The target was an EF-hand domain-containing protein from Lysinibacillus, possibly a single domain of it.

Target sequence: MRLTKGISGFDSDHLIEQDMRSFQSMVYHLVTSEQRAKALQFINQPHFVYMQAVIQLEDERLTILHHRLMPYIAFAKFDEDRSRFLTKDHLHKYFPMRKCLTADTLNTLLTRDKELHSLSEVEWKYISHFDSKTLGDVIFNYWD

Starting nanobody, numbered sequentially along the chain: EVQLVESGGGLVQAGGSLRLSCVASGIKSGLKNMAWYRQPPGNERDWVATITRRFKYYADSVKGRFTVSRDNAKNTLYLQMNSLEPEDTATYYCWDDNRQIWGQGTLVTVSS

The two are predicted to dock like this:
Amino acid sequence: MRLTKGISGFDSDHLIEQDMRSFQSMVYHLVTSEQRAKALQFINQPHFVYMQAVIQLEDERLTILHHRLMPYIAFAKFDEDRSRFLTKDHLHKYFPMRKCLTADTLNTLLTRDKELHSLSEVEWKYISHFDSKTLGDVIFNYWD
Amino acid sequence: EVQLVESGGGLVQAGGSLRLSCVASGIKSGLKNMAWYRQPPGNERDWVATITRRFKYYADSVKGRFTVSRDNAKNTLYLQMNSLEPEDTATYYCWDDNRQIWGQGTLVTVSS
Repeated sequence: MRLTKGISGFDSDHLIEQDMRSFQSMVYHLVTSEQRAKALQFINQPHFVYMQAVIQLEDERLTILHHRLMPYIAFAKFDEDRSRFLTKDHLHKYFPMRKCLTADTLNTLLTRDKELHSLSEVEWKYISHFDSKTLGDVIFNYWD
Repeated sequence: EVQLVESGGGLVQAGGSLRLSCVASGIKSGLKNMAWYRQPPGNERDWVATITRRFKYYADSVKGRFTVSRDNAKNTLYLQMNSLEPEDTATYYCWDDNRQIWGQGTLVTVSS
């Protein structure tokens, strides 16, 4: 997967903000359609490059991440101070016109190939500073 | 099991100050990205402040009046609230973004 300039939220003026109200509606539709599902909270911290929806799905607590600048969805589970990406193929139908990224894609090691990834110099500087290792570390970053 | 417990809420006159605390227990690697939210009576939970490793961020309504801080040795998050206004009346919640957990909340009532 090629990373586009601005995907980190830095040097992103050329990107158009994604529709977060639509994201919220899709999550509500998901939880009303899935058995033993409920929405717990939307987490909107304006300085993060994504919005979060925390849901309960049966006996599993699941976080859905929506990127603010790309039509990207990720599924994650948090366990103490570690997060891990999940693949939830059966939930992709709830996010039309979005790209649901798989755990395998997000956990792919970031190559430092500037011809493969069109990231800005500022973005590469933060990648080095925070020792970002995977595509997911850049796409759904909270560098600060 | 990880738990967040807020304290320091209470009744205060407009113009007064309060300091909220949020103690994290059962954590192994310390605090990372933490936030304060508040829920005014009959309303949704609103973001107030975030503290990360390097930076602090504030909602426009609280800039210059509120200060978020932490003591990593005590696994404690703080919110210093100055120049309180009646519209600051809410239940204040601590959020641990890395562990995706809420505290139970502490009620702040600001009287005019």

All structures and effects on binding came from computer predictions, and none was measured.

The first mutant changed the nanobody's Arg53 to Asn and Trp95 to Val. Arg53, in CDR2, had grazed the target's His129, Phe130 and Asp144, while Trp95, in CDR3, rested on its Ile43. Of the two designs, the better predicted binder was the starting one, which remained the reference. The mutant could not be placed reliably. Valine may have been too short to cover Ile43, though either replacement could have been responsible.

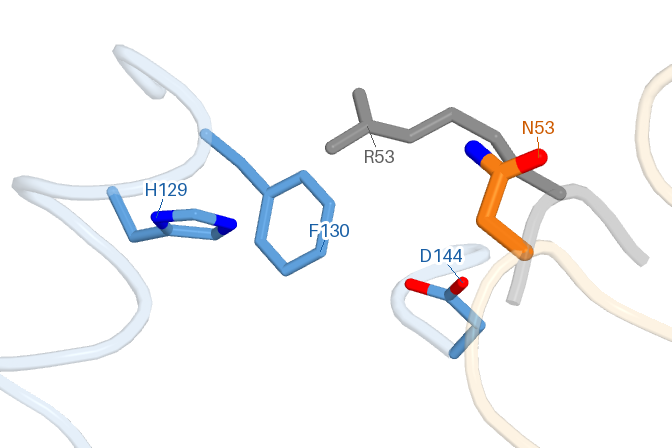
Arg53 to Asn is shown near target His129, Phe130 and Asp144, with the old side chain gray, the new one orange and target residues blue. Only one of the repeated predictions is pictured each time, with dashes for its possible hydrogen bonds; the text follows the consensus of the predictions, so the two can differ.

Gln100 to Ile altered a CDR3 residue that hydrogen-bonded to the target's Gln52 and Thr63, bonded to its Arg61 through the backbone and lay against its Phe78. The predicted result was a loss of binding. No dependable arrangement emerged, plausibly because isoleucine's side chain cannot form the amide's hydrogen bonds.

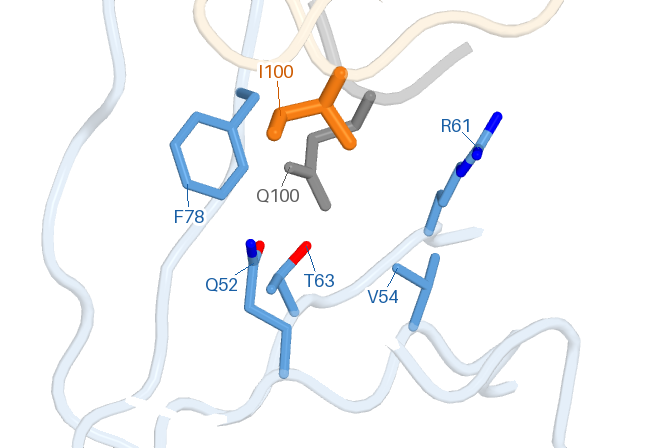
Gln100 to Ile is shown with target Gln52, Val54, Arg61, Thr63 and Phe78.

Next came Arg99 to Ile, at a CDR3 position that leaned on the target's Glu80. This mutant was expected to bind more tightly and became the reference. Isoleucine kept the same contact. Arginine had formed no salt bridge there despite the opposite charges, so a compact, less flexible side chain may have supplied the packing at lower cost.

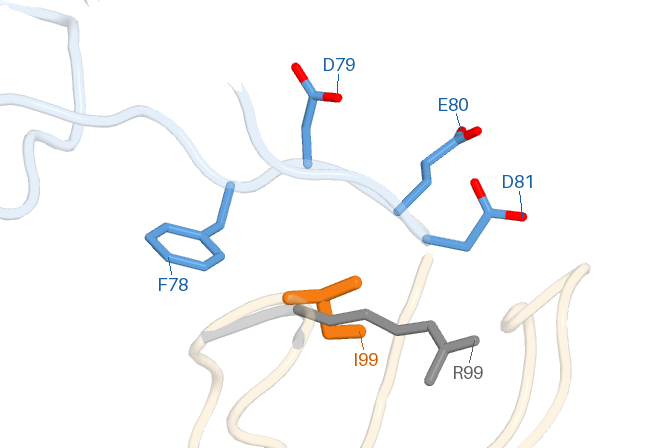
Arg99 to Ile is shown with target Phe78, Asp79, Glu80 and Asp81.

Asp97 to Asn was paired with Gln100 to Ser. Both original CDR3 residues hydrogen-bonded to the target's Gln52, and Gln100 also engaged its Arg61, Thr63 and Phe78. The pair was expected to weaken binding greatly and was dropped. The complex was too uncertain to read. Serine probably could not span glutamine's partners, but the two effects were not separated.

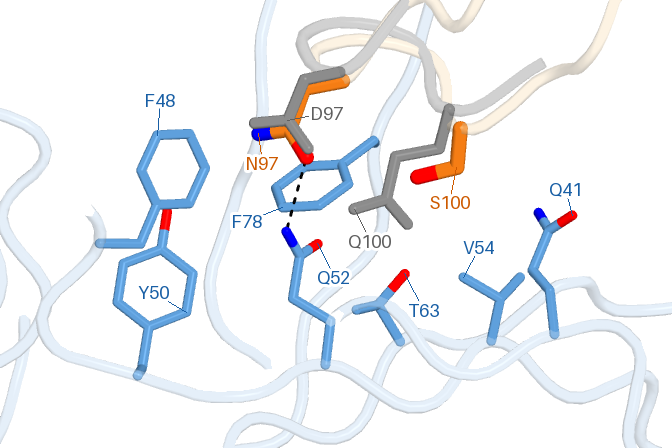
Asp97 to Asn and Gln100 to Ser are shown with surrounding target residues, including Phe48, Gln52, Thr63 and Phe78.

Another mutant combined Tyr57 to His, in CDR2, with Asp97 to Ser. Tyr57 had lain against the target's His47, and Asp97 had bonded to its Gln52. Per the model, affinity probably fell sharply, so the reference stood. No trustworthy placement was found. Both side chains became smaller and may have fallen short of their partners.

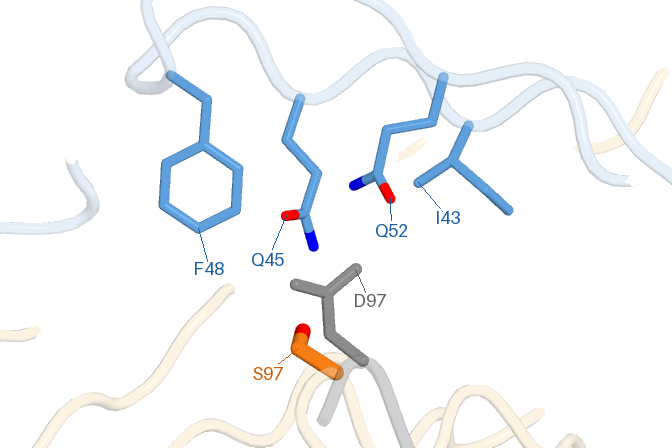
Asp97 to Ser is shown with target Ile43, Gln45, Phe48 and Gln52.

Thr52 to Ile replaced a CDR2 residue that sat against the target's Asp144. Here the reference was the better predicted binder and was kept. The mutant's position was unresolved, leaving no contacts to explain the result.

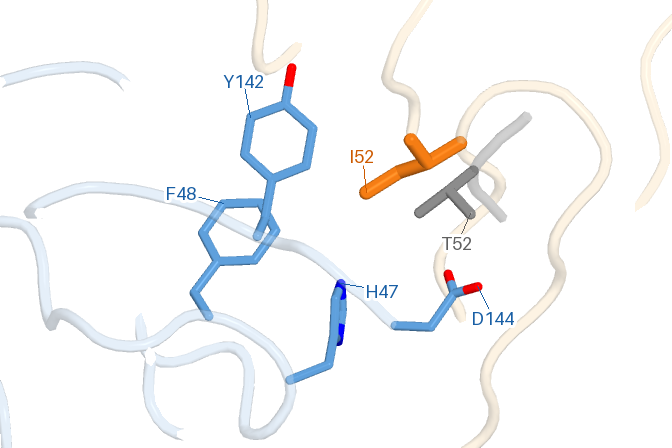
Thr52 to Ile is shown with target His47, Phe48, Tyr142 and Asp144.

Arg53 to Phe came with Asn98 to Thr, in CDR3. The old residues had only brushed the target's Asp144 and Phe78, respectively. The model called this a loss, and neither was retained. It gave no reliable complex, and such faint original contacts did little to explain why.

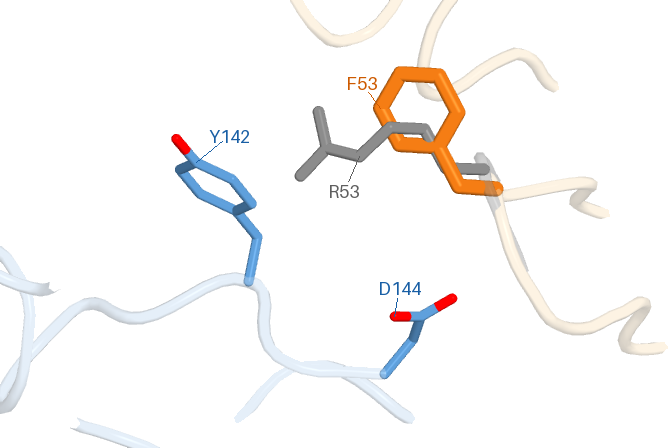
Arg53 to Phe is shown with target Tyr142 and Asp144.

Tyr57 to Gln, made alone, replaced the ring that lay on the target's His47. The mutant was expected to bind far more weakly and was set aside. It found no convincing fit, suggesting that a flexible amide could not substitute for a broad aromatic face.

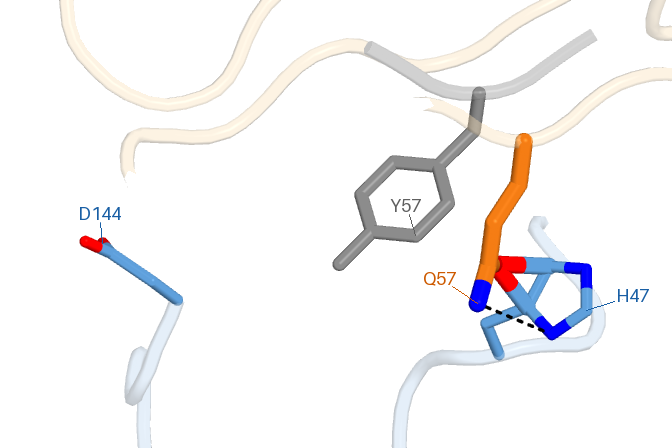
Tyr57 to Gln is shown with target His47 and Asp144.

Ala35 to Tyr, in CDR1, was joined by Arg53 to Glu. The originals had lightly touched the target's Gln45 and Asp144, respectively. Together the replacements were expected to weaken binding, and the reference stayed. Tyr35 reached the target's Ile43, while Glu53 held no lasting contact. The nanobody's Ser29 and Tyr37 gained hydrogen bonds, but its Trp47, Thr52 and Ile99 lost their packing. The added bulk may have shifted the nanobody, or Asp144 may have repelled the glutamate.

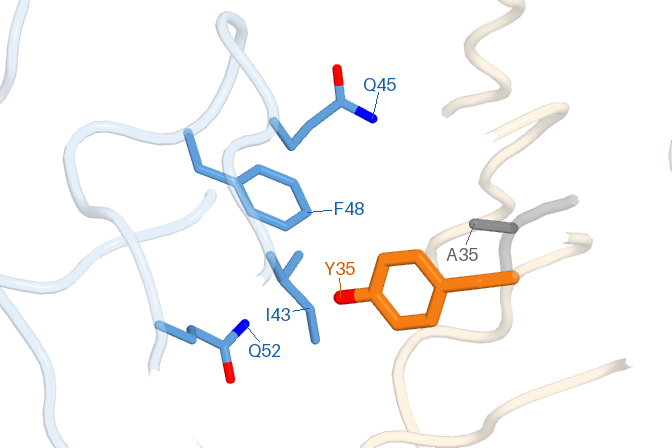
Ala35 to Tyr is shown with target Ile43, Gln45, Phe48 and Gln52.

Tyr57 to Trp and Asp97 to Asn changed the residues that met the target's His47 and Gln52, respectively. Per the model, the pair probably boosted affinity, and it became the reference. Trp57 stayed on His47, and Asn97 kept the Gln52 bond while also contacting the target's Phe48. Elsewhere, the nanobody's Lys28 gained a backbone hydrogen bond to target Glu80, its Arg53 a salt bridge to Asp144, and its Arg54 a contact with Phe130. A larger ring and a neutral amide may both have suited these aromatic surroundings, though neither earned the credit alone. The earlier loss involving Asn97 now seemed more likely due to Ser100.

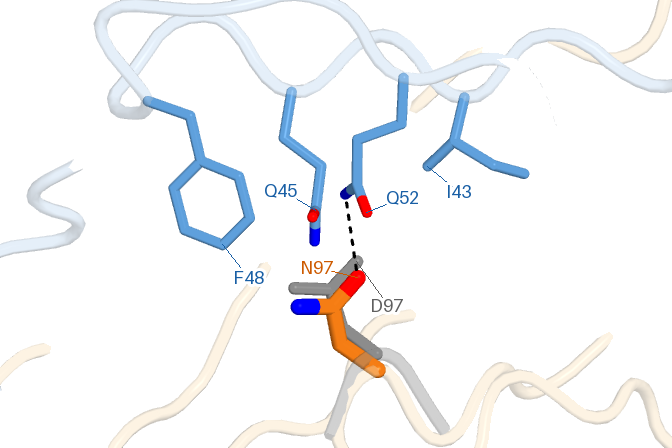
Asp97 to Asn is shown with target Ile43, Gln45, Phe48 and Gln52.

Gly26 to Ser, in CDR1, was then combined with Thr52 to Ile. Gly26 had skimmed the target's Glu80, and Thr52 had rested on its Asp144. The mutant was the better predicted binder and took over as the reference. Ser26 remained marginal, but Ile52 settled against the target's Phe48 and Tyr142, natural partners for a hydrophobic side chain. The nanobody's Ser29 gained a hydrogen bond to Glu80. Its Arg53 traded Asp144 for a bond to the target's Phe130 backbone, and its Arg54 left Phe130. Since Ile52 alone had fared worse earlier, any benefit apparently depended on Ser26 or the newly acquired Trp57 and Asn97.

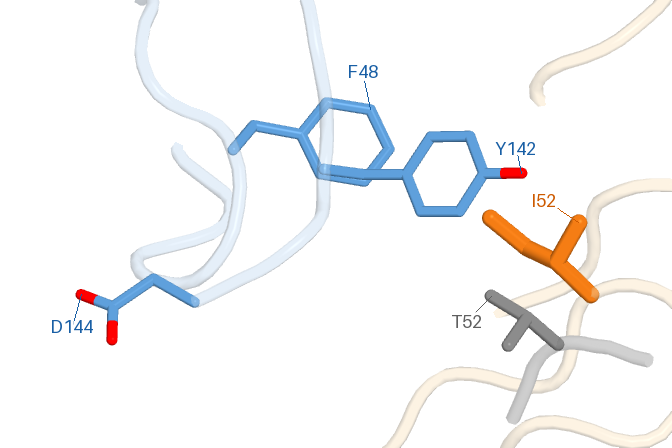
Thr52 to Ile is shown with target Phe48, Tyr142 and Asp144.

Ile52 to Arg accompanied Asn98 to Thr. Ile52 had nestled against the target's Phe48 and Tyr142, and Asn98 had made a backbone hydrogen bond to its Ser83. The prediction was a large loss, and both were discarded. The binding arrangement was uncertain. A long, charged arginine may have suited the aromatic patch poorly, although Thr98 had now appeared in two weaker mutants.

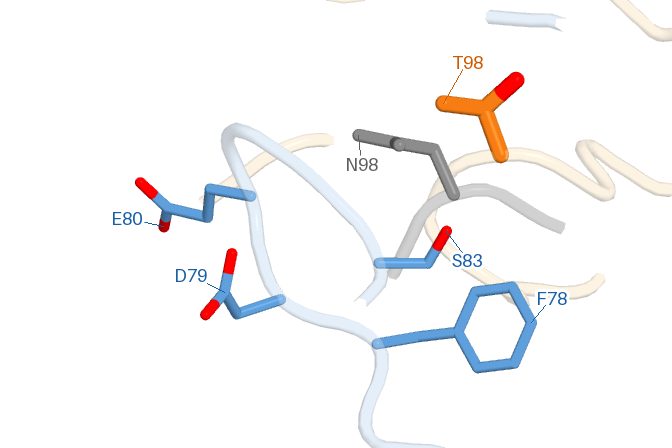
Asn98 to Thr is shown with target Phe78, Asp79, Glu80 and Ser83.

Trp95 to Leu and Ile99 to Lys replaced residues lying on the target's Ile43 and on its Asp79 and Glu80, respectively. Much weaker binding was expected, so the reference held. The model could not settle on a complex. Leucine offered less surface than tryptophan, and lysine restored a long, positive side chain like the earlier arginine, so either could have mattered.

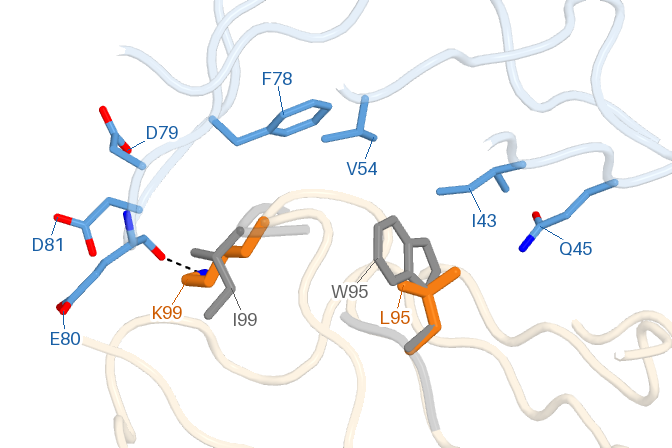
Trp95 to Leu and Ile99 to Lys are shown with nearby target residues, including Ile43, Asp79 and Glu80.

Thr50 to Arg, in CDR2, was tried with Trp95 to Lys. Thr50 had hydrogen-bonded to the target's Gln45 and His47, and Trp95 had covered its Ile43. These replacements were expected to weaken binding severely and were not kept. No credible placement resulted. Arginine may have crowded threonine's site, while lysine brought a charge to a hydrophobic contact.

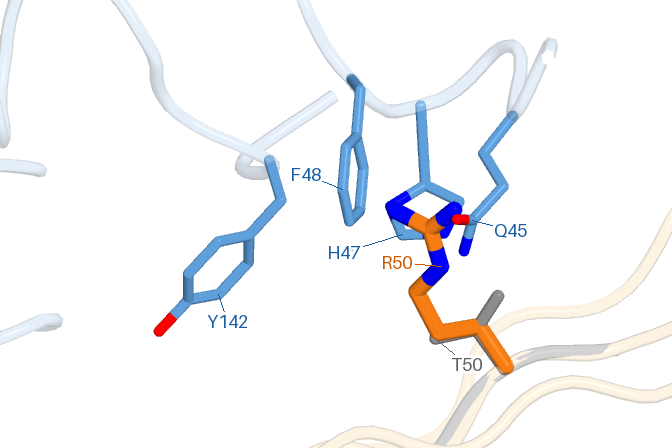
Thr50 to Arg is shown laid onto the reference's pose, with target Gln45, His47, Phe48 and Tyr142.

Asn97 to His exchanged the amide bonded to the target's Gln52 for a ring. Per the model, this probably lowered affinity greatly, and Asn97 stayed. Histidine kept the bond and touched the target's Phe48 and Phe78, but the nanobody's Lys28 and Ser29 lost their hydrogen bonds to target Glu80. The bulkier residue may have nudged CDR1 out of position.

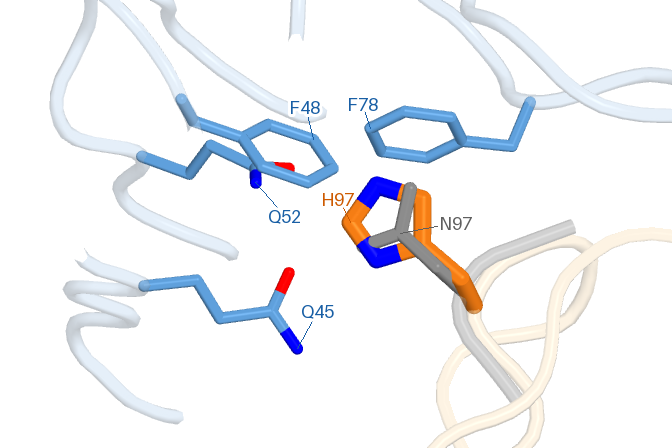
Asn97 to His is shown with target Gln45, Phe48, Gln52 and Phe78.

Trp57 to Tyr and Asn97 to Asp restored two starting residues. Trp57 now spanned the target's His47, Phe130 and Tyr142, while Asn97 bonded to its Gln52. The reference was by far the better predicted binder and remained. The mutant lacked a dependable fit. It carried Ile52 alongside Tyr57 and Asp97, like the earlier Thr52 to Ile single mutant, supporting the idea that isoleucine needed Trp57, Asn97 or both.

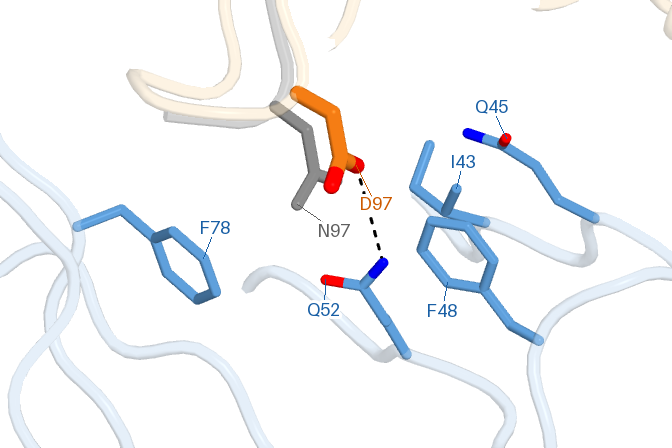
Asn97 to Asp is shown with target Ile43, Gln45, Phe48, Gln52 and Phe78.

Trp95 to Tyr put a different aromatic residue where tryptophan met the target's Ile43. The model indicated a large loss, and Trp95 was retained. Tyrosine still touched Ile43 and added a hydrogen bond to the target's Gln41, yet the nanobody's Lys28 and Ser29 again lost their bonds to Glu80. Tryptophan's particular size and shape may have helped orient the whole nanobody.

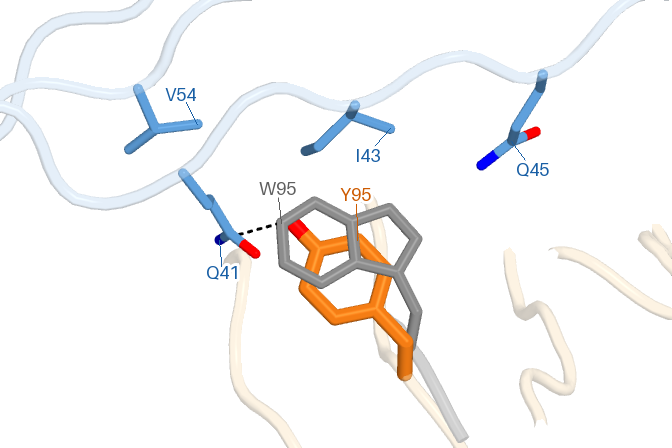
Trp95 to Tyr is shown with target Gln41, Ile43, Gln45 and Val54.

Ser29 to Met was paired with Ile99 to Leu. Ser29, in CDR1, had bonded to the target's Glu80 through both backbone and side chain, and Ile99 had rested on its Asp79 and Glu80. The mutant was expected to bind more weakly and was not adopted. Met29 made no consistent contact, and Leu99 kept only Glu80. The nanobody's Trp95 gained contact with target Gln41, but its Lys28 and Asn98 lost their backbone bonds. Removing serine's hydroxyl was a plausible cause, though leucine's different branching could have contributed.

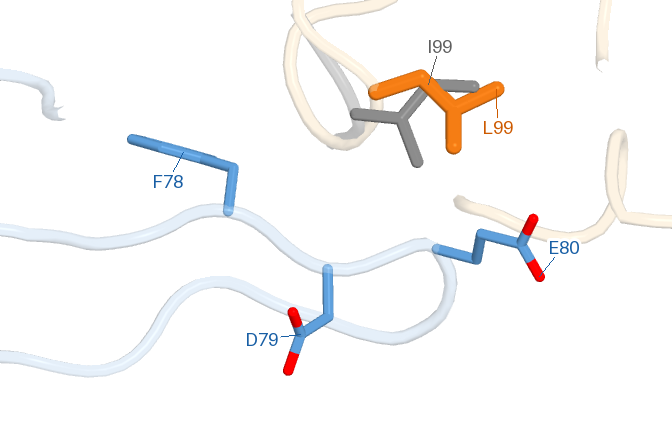
Ile99 to Leu is shown with target Phe78, Asp79 and Glu80.

The best design overall carried Gly26 to Ser, Thr52 to Ile, Tyr57 to Trp, Asp97 to Asn and Arg99 to Ile. It was predicted to bind far better than the starting nanobody, with moderate confidence in the modelled interface.

Final sequence: EVQLVESGGGLVQAGGSLRLSCVASSIKSGLKNMAWYRQPPGNERDWVATIIRRFKWYADSVKGRFTVSRDNAKNTLYLQMNSLEPEDTATYYCWDNNIQIWGQGTLVTVSS

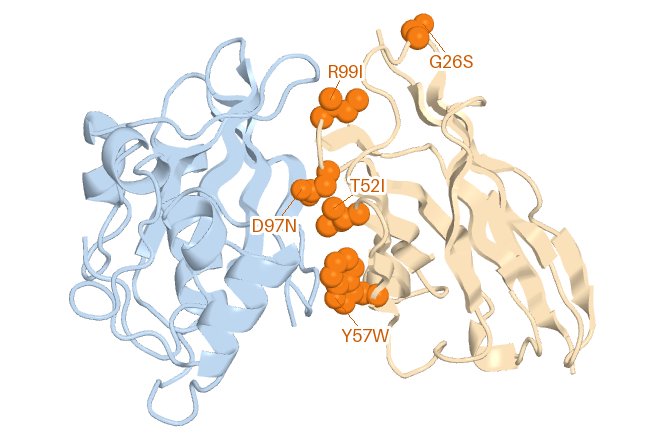
The whole final complex is shown with the target pale blue, the nanobody pale orange and side chains that differ from the start as orange spheres.

In CDR3, the predictions favored Trp95 over the target's Ile43, a compact amide at 97 facing its Gln52, Ile99 beside its Asp79 and Glu80, and Gln100 bonding to its Gln52 and Thr63. In CDR2, they favored Trp57 and Ile52, in combination with Asn97, against the target's aromatic His47, Phe48, Phe130 and Tyr142, with the small, polar Thr50 bonding to its Gln45 and His47. In CDR1, the preferred design held target Glu80 through Ser29 and the Lys28 backbone. The nanobody's framework residues Trp47 and Trp102 also lined the interface but were never varied.

The predictions argued against smaller residues at nanobody positions 57 and 95, histidine at 97 and removal of the amide at 100. Long, positive side chains at 50, 52, 95 and 99 were also disfavored, though mostly in paired replacements. An added contact was not enough when packing or hydrogen bonds elsewhere were lost, especially those to the target's Glu80.